The starting design was an 82-residue minibinder that laid a loop and two helices against a DUF1491 family protein. Every structure described here was computed, and every outcome was inferred from those models, with nothing measured.

Target sequence: MRLKSAIWVSAYLRRLQGEGIFAAVRRRGAEEAGAVFVKVALLNGTAALFVPAPQTIYDDAKPSDRAFVATGAAPVEEKAVEARLRREVDFDPDAWIVEIEDPKGRHLLDLAKV

Starting design: SKKELLKALRKALRKKAGDYEEEDDDDDDYEDYDFYFSGADTPEDLQRLARMVLRDYQYGSANDMIKRLSKKKLIRIIEILQ

Modelled complex:
Amino acid sequence: MRLKSAIWVSAYLRRLQGEGIFAAVRRRGAEEAGAVFVKVALLNGTAALFVPAPQTIYDDAKPSDRAFVATGAAPVEEKAVEARLRREVDFDPDAWIVEIEDPKGRHLLDLAKV
Amino acid sequence: SKKELLKALRKALRKKAGDYEEEDDDDDDYEDYDFYFSGADTPEDLQRLARMVLRDYQYGSANDMIKRLSKKKLIRIIEILQ
Repeated sequence: MRLKSAIWVSAYLRRLQGEGIFAAVRRRGAEEAGAVFVKVALLNGTAALFVPAPQTIYDDAKPSDRAFVATGAAPVEEKAVEARLRREVDFDPDAWIVEIEDPKGRHLLDLAKV
Repeated sequence: SKKELLKALRKALRKKAGDYEEEDDDDDDYEDYDFYFSGADTPEDLQRLARMVLRDYQYGSANDMIKRLSKKKLIRIIEILQ
């Protein structure tokens, strides 16, 4: 059973708060099944973007509710991340956006296996 | 009231960042959630929140963030932006 997106986001923010990581919901999406996008701003003009991993029936190492993939190997200009987010929201109006601000790039996400 | 605070915040945002948004006044999404922010009420966290609100306003990609903030936080952010 998969958590509703709103509940998952709430729990994620509480985990971030427990680690002292600053984050906020930039955009509320669909309560039950909205895709969640996570931006990590490094406060140096760059950011990383994490998008939902394609769901796979082969990933059963742990019942993770949501897994993510980084859109690139390294952070890029924040403007490029924002343009990508705008395209994602235009394509999927149900999407959630969570933004983290952390100079160390911490995110606590479960990353999908390659 | 929260409506008046949102008007004041939008005015401060226009002053800081220019006229990027004008028609997000009256909408039926005044829904409250109790968790859209992981920070504390420290000055540092509130300054970060205000900066994130400015960025959201400039990019216009997710322009409902401020509707989810408590009145107390709205007052604090307005003070920071003035």

The binder's loop ran along a target strand, Y36 and S38 pairing backbone to backbone with target V25 and A23. From helix 3, M52 rested among target F22, A24, R26, E99 and E101, while R55 formed salt bridges with target E78, E99 and E101, and D56 with target R26. Helix 4 set M65 and R68 against target R26 and R28.

The first mutant combined the loop swaps F37I and D41P. F37 had leaned on target F22, and D41 had no lasting contact. The mutant scored above the start and became the working design. I37 lay against target L13 and R14, P41 stayed free, and binder D34 replaced Y36 in pairing with target V25. A better-fitting branched side chain or a stiffer loop could have been responsible.

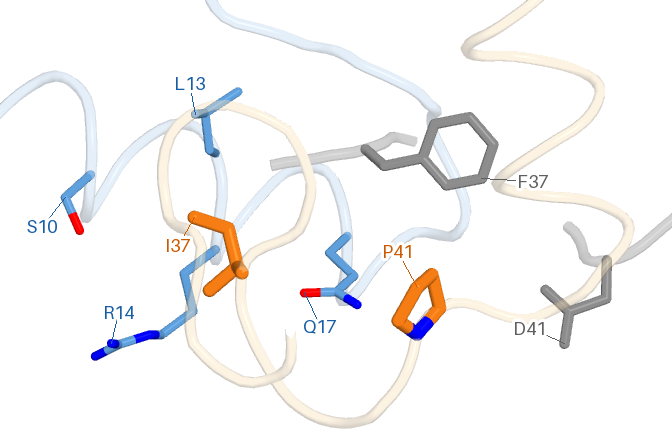
F37I and D41P near target S10, L13, R14 and Q17, with the old binder laid onto the new pose, old side chains gray, new ones orange and target residues blue. Dashes in these pictures mark polar contacts in a single prediction; the text follows the consensus of the predictions, so the two can differ.

M52Q and Y59L altered helix 3, where M52 reached from target F22 to E101 and Y59 lay on target E78, K79 and E82. The modelled interface deteriorated sharply. Q52 kept only target E99, and L59 let go of K79. A polar amide probably suited the nonpolar patch at target F22 and A24 poorly, though the loss of the tyrosine may have contributed.

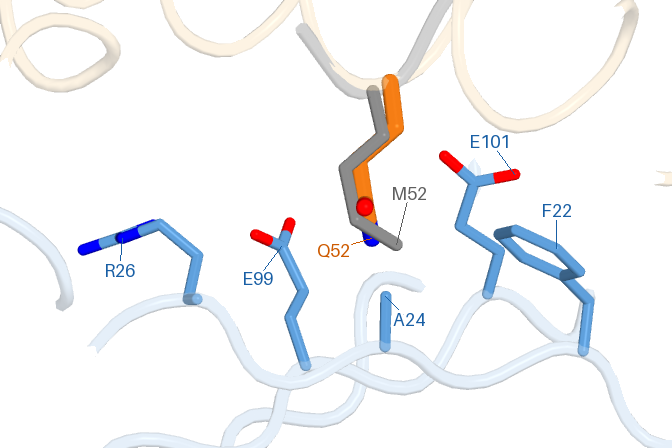
M52Q with target F22, A24, R26, E99 and E101.

The same methionine was changed in M52S, together with F35M at a loop residue that had rested on target A24. This mutant scored far below the working design. M35 only grazed A24, and S52 offered just a hydrogen bond to target E99. Again the likely cost was lost nonpolar packing, although neither swap was tested alone.

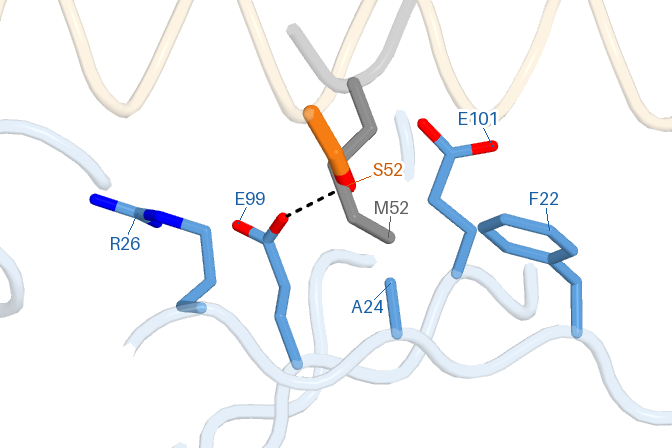
M52S with target F22, A24, R26, E99 and E101.

Y36E replaced a loop tyrosine that lay against target Q17. The modelled interface deteriorated. E36 merely brushed target S10, L13 and V25, suggesting that a carboxylate was a poor substitute for a broad ring on this uncharged surface.

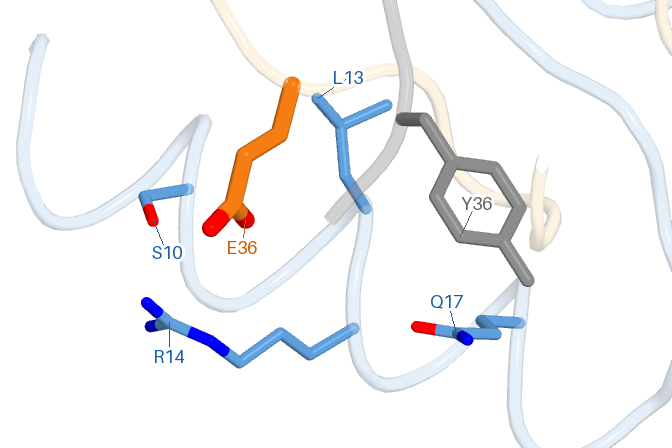
Y36E with target S10, L13, R14 and Q17.

Next came I37P and D45N. I37 had contacted target L13 and R14, while D45 in helix 3 had scarcely reached target F22. The pair scored below the working design. Both new residues settled on F22, the pose shifted, and binder R68 lost its hold on target V25. Proline may have restricted the loop unfavorably.

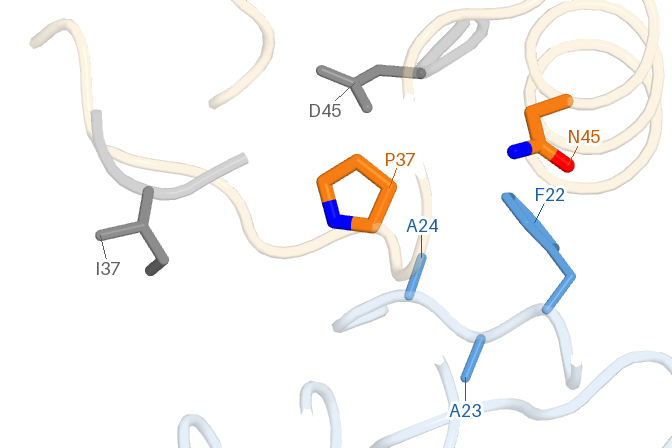
I37P and D45N near target F22, A23 and A24, with the old binder laid onto the new pose.

R55P and R68T removed two arginines, the first paired with target E78, E99 and E101, the second hydrogen-bonded to the backbone of target V25 and R26. The mutant scored far below the working design, and it could not be placed reliably on the target. Lost charge pairing, a proline within helix 3 and the shorter reach of threonine were all plausible causes.

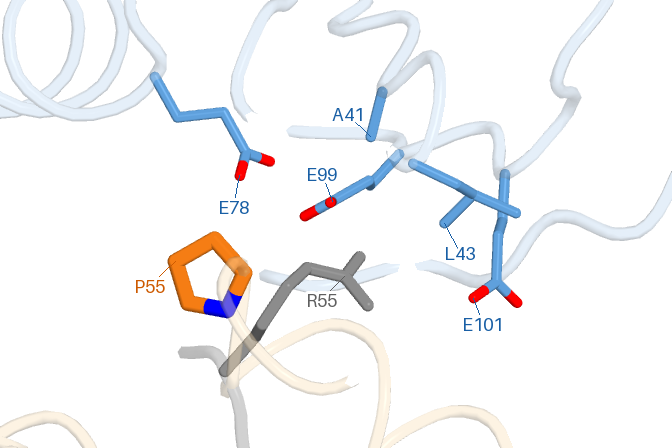
R55P with target A41, L43, E78, E99 and E101.

Q58E changed a helix 3 residue that had no persistent contact with the target. The modelled interface improved greatly, and the swap was carried forward. E58 made no regular contact either, but binder D56 gained a salt bridge with target K39, and binder R48 a hydrogen bond to the backbone of target E101. The effect seemed indirect, perhaps through altered local charge or seating of the helix.

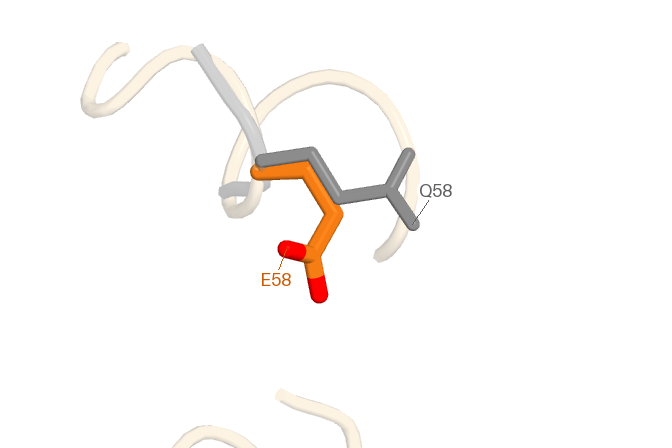
Q58E, with no target residue close enough to be drawn.

A40P placed proline at a loop position that also lacked a regular target partner. The result scored far below the working design. P40 remained unengaged, while binder D56 lost its bridge to target K39. Local contacts did not explain the drop, though a constrained backbone might have disturbed more distant ones.

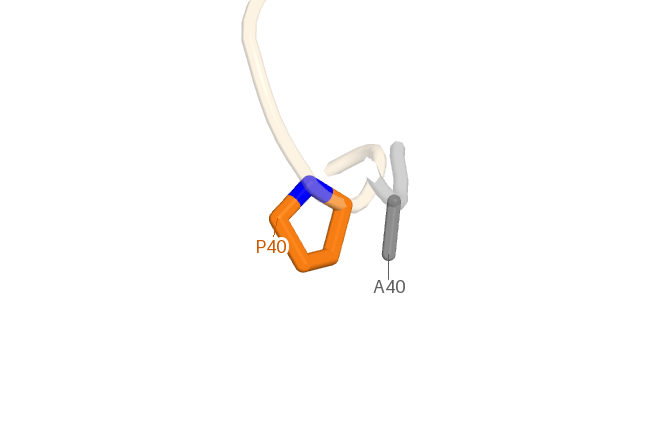
A40P, with no target residue close enough to be drawn.

D56S and D64G removed two acidic side chains. D56 had bridged target R26 and K39, and D64 in helix 4 had touched target R27 and bonded to the backbone of R28. The modelled interface deteriorated markedly. S56 hydrogen-bonded to R26 but could form no salt bridge, and G64 hardly met the target. This basic patch probably favored negative charge, and glycine may also have loosened the helix.

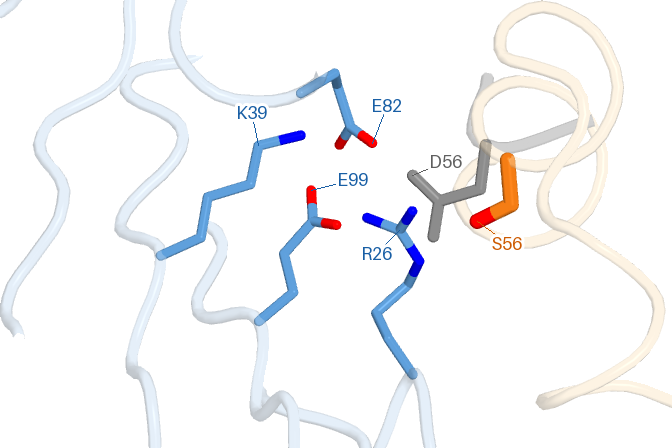
D56S with target R26, K39, E82 and E99.

S38A and M65L followed. The backbone of S38 had hydrogen-bonded to target Q17, and M65 had lain along target R26. This mutant scored far below the working design. A38 only skimmed Q17, L65 still met R26, and binder R48 and D64 lost their bonds to the target backbone. Either the missing hydroxyl or the branched shape of leucine could have unsettled the fit.

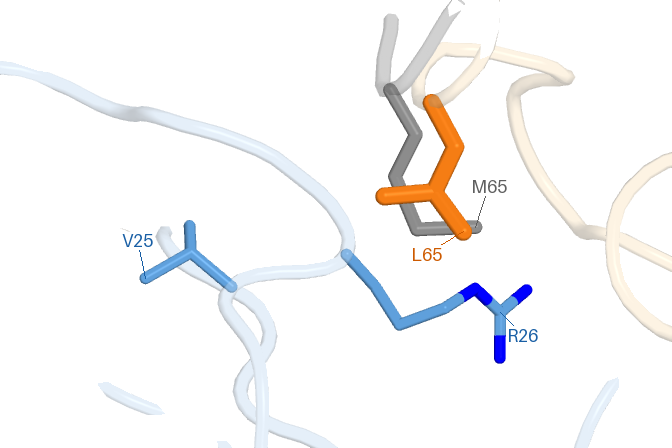
M65L with target V25 and R26.

In S38F with R68K, the old residues were the serine bonded to target Q17 and the arginine holding the backbone of target V25 and R26. A large deterioration of the modelled interface followed. F38 kept the Q17 bond and added packing with target L13 and R14, but K68 found no stable partner. Lysine preserved the charge, yet apparently could not reproduce the reach and hydrogen bonding of a guanidinium group.

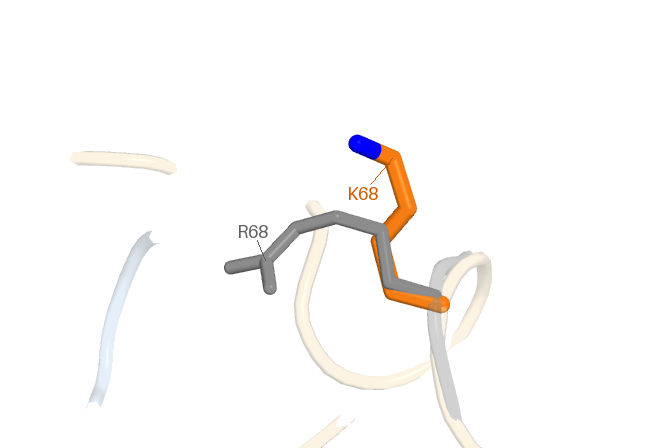
R68K, with the old binder laid onto the new pose and no target residue close enough to be drawn.

A17G changed a helix 1 residue outside the interface, and I37F restored the original ring where the isoleucine's backbone had bonded to target Q17. Together they scored below the working design. G17 made no lasting contact, and F37 only brushed target Q17 and F22. This fitted a preference for isoleucine, although glycine could have destabilized helix 1.

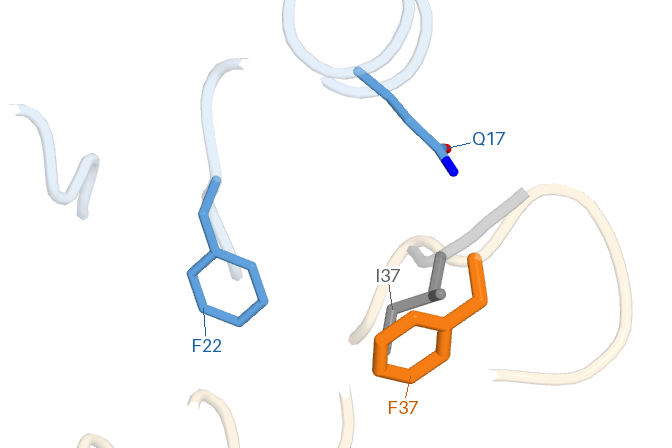
I37F with target Q17 and F22.

R68K was then combined with S38V, again changing the residues bonded to the target backbone at V25 and R26 and to target Q17. The mutant scored far below the working design. V38 rested on target R14 without the Q17 bond, and K68 was once more disengaged. The repetition pointed to the arginine, but position 38 had changed both times.

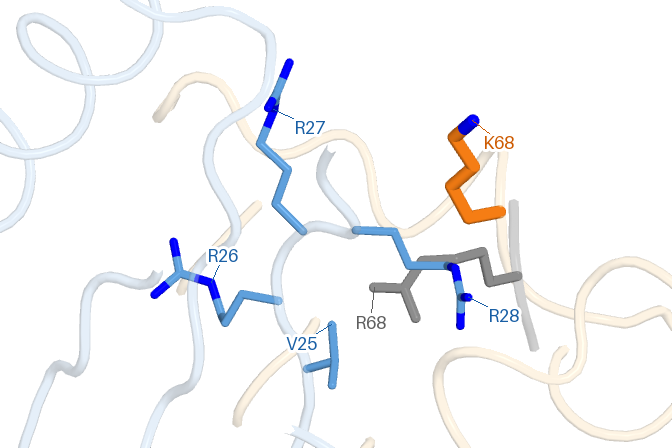
R68K with target V25, R26, R27 and R28.

S38P and D45N replaced the serine at target Q17 and the aspartate at the fringe of target F22. The modelled interface deteriorated severely. Yet P38 kept the Q17 bond and added packing with target L13, R14 and Q17, while N45 settled on F22. These contacts did not account for the result; proline's lack of a backbone NH may have limited how the loop could pair with the target strand.

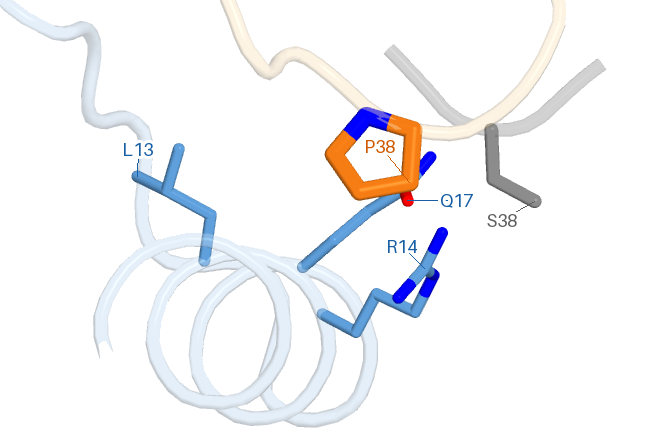
S38P with target L13, R14 and Q17.

D45N was also paired with F35V. By then F35 touched target A24 and V25 only lightly, as D45 did target F22. The mutant scored above the working design and replaced it. V35 remained peripheral, N45 lay against F22, and binder I37 moved onto target F22 and A24. Binder Y36 took back the pairing with target V25 from D34. A neutral amide may have suited the target's ring, and valine may have let the loop resettle. Because D45N had also appeared in two lower-scoring mutants, the gain could be assigned only to the pair.

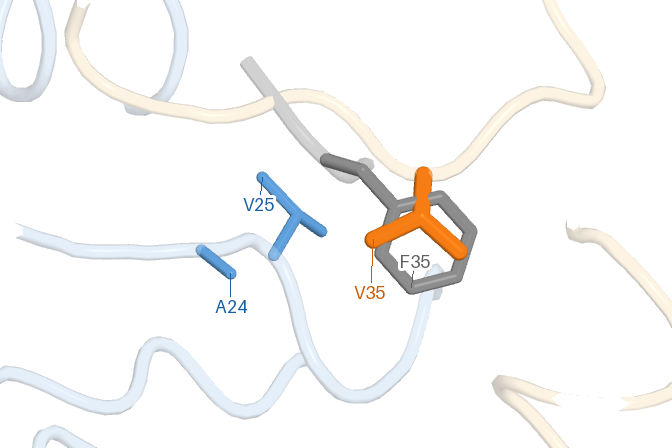
F35V near target A24 and V25, with the old binder laid onto the new pose.

R48G and D64E changed a helix 3 arginine lying on target F22 and the aspartate now salt-bridged to target R27. The modelled interface deteriorated steeply. G48 scarcely reached target F22 or E101, and E64 lost R27 despite keeping its charge. Glycine probably sacrificed packing and helix stability, while glutamate may have been too long.

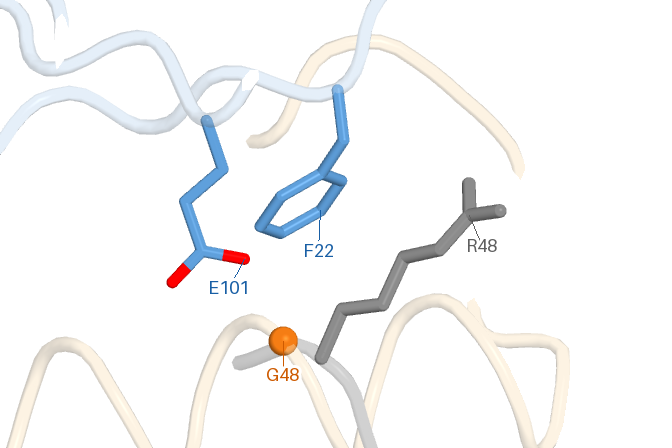
R48G with target F22 and E101.

The best design overall carried F35V, F37I, D41P, D45N and Q58E. It scored far above the start, and its interface was predicted with confidence.

Final design: SKKELLKALRKALRKKAGDYEEEDDDDDDYEDYDVYISGAPTPENLQRLARMVLRDYEYGSANDMIKRLSKKKLIRIIEILQ

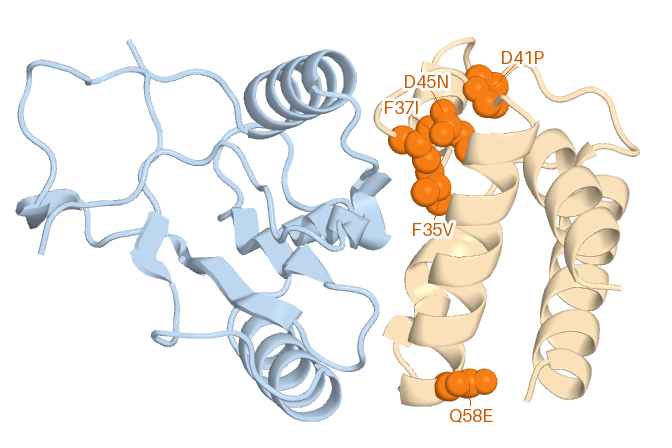
The whole final complex, with the target pale blue, the binder pale orange and side chains that differ from the start as orange spheres.

The predictions favored a binder whose loop paired with the target strand, Y36 opposite target V25 and a small, polar S38 opposite target A23. They favored covering target F22 with nonpolar I37 and M52, flanked by neutral N45 and the long side chain of R48. Around that core they favored matched charges: R55 for target E78, E99 and E101, D56 for target R26 and K39, and a short acidic D64 for target R27. Aromatic Y59 on the target's helix, M65 along target R26 and an arginine at 68 reaching the target backbone completed the interface, with glutamate at 58 apparently helping indirectly. The models disfavored an acid at binder position 36 and proline at 40. On the less certain evidence of paired swaps, they also disfavored polar residues at 52, lysine at 68, replacement of S38, proline at 37 or 55, and glycine within the helices.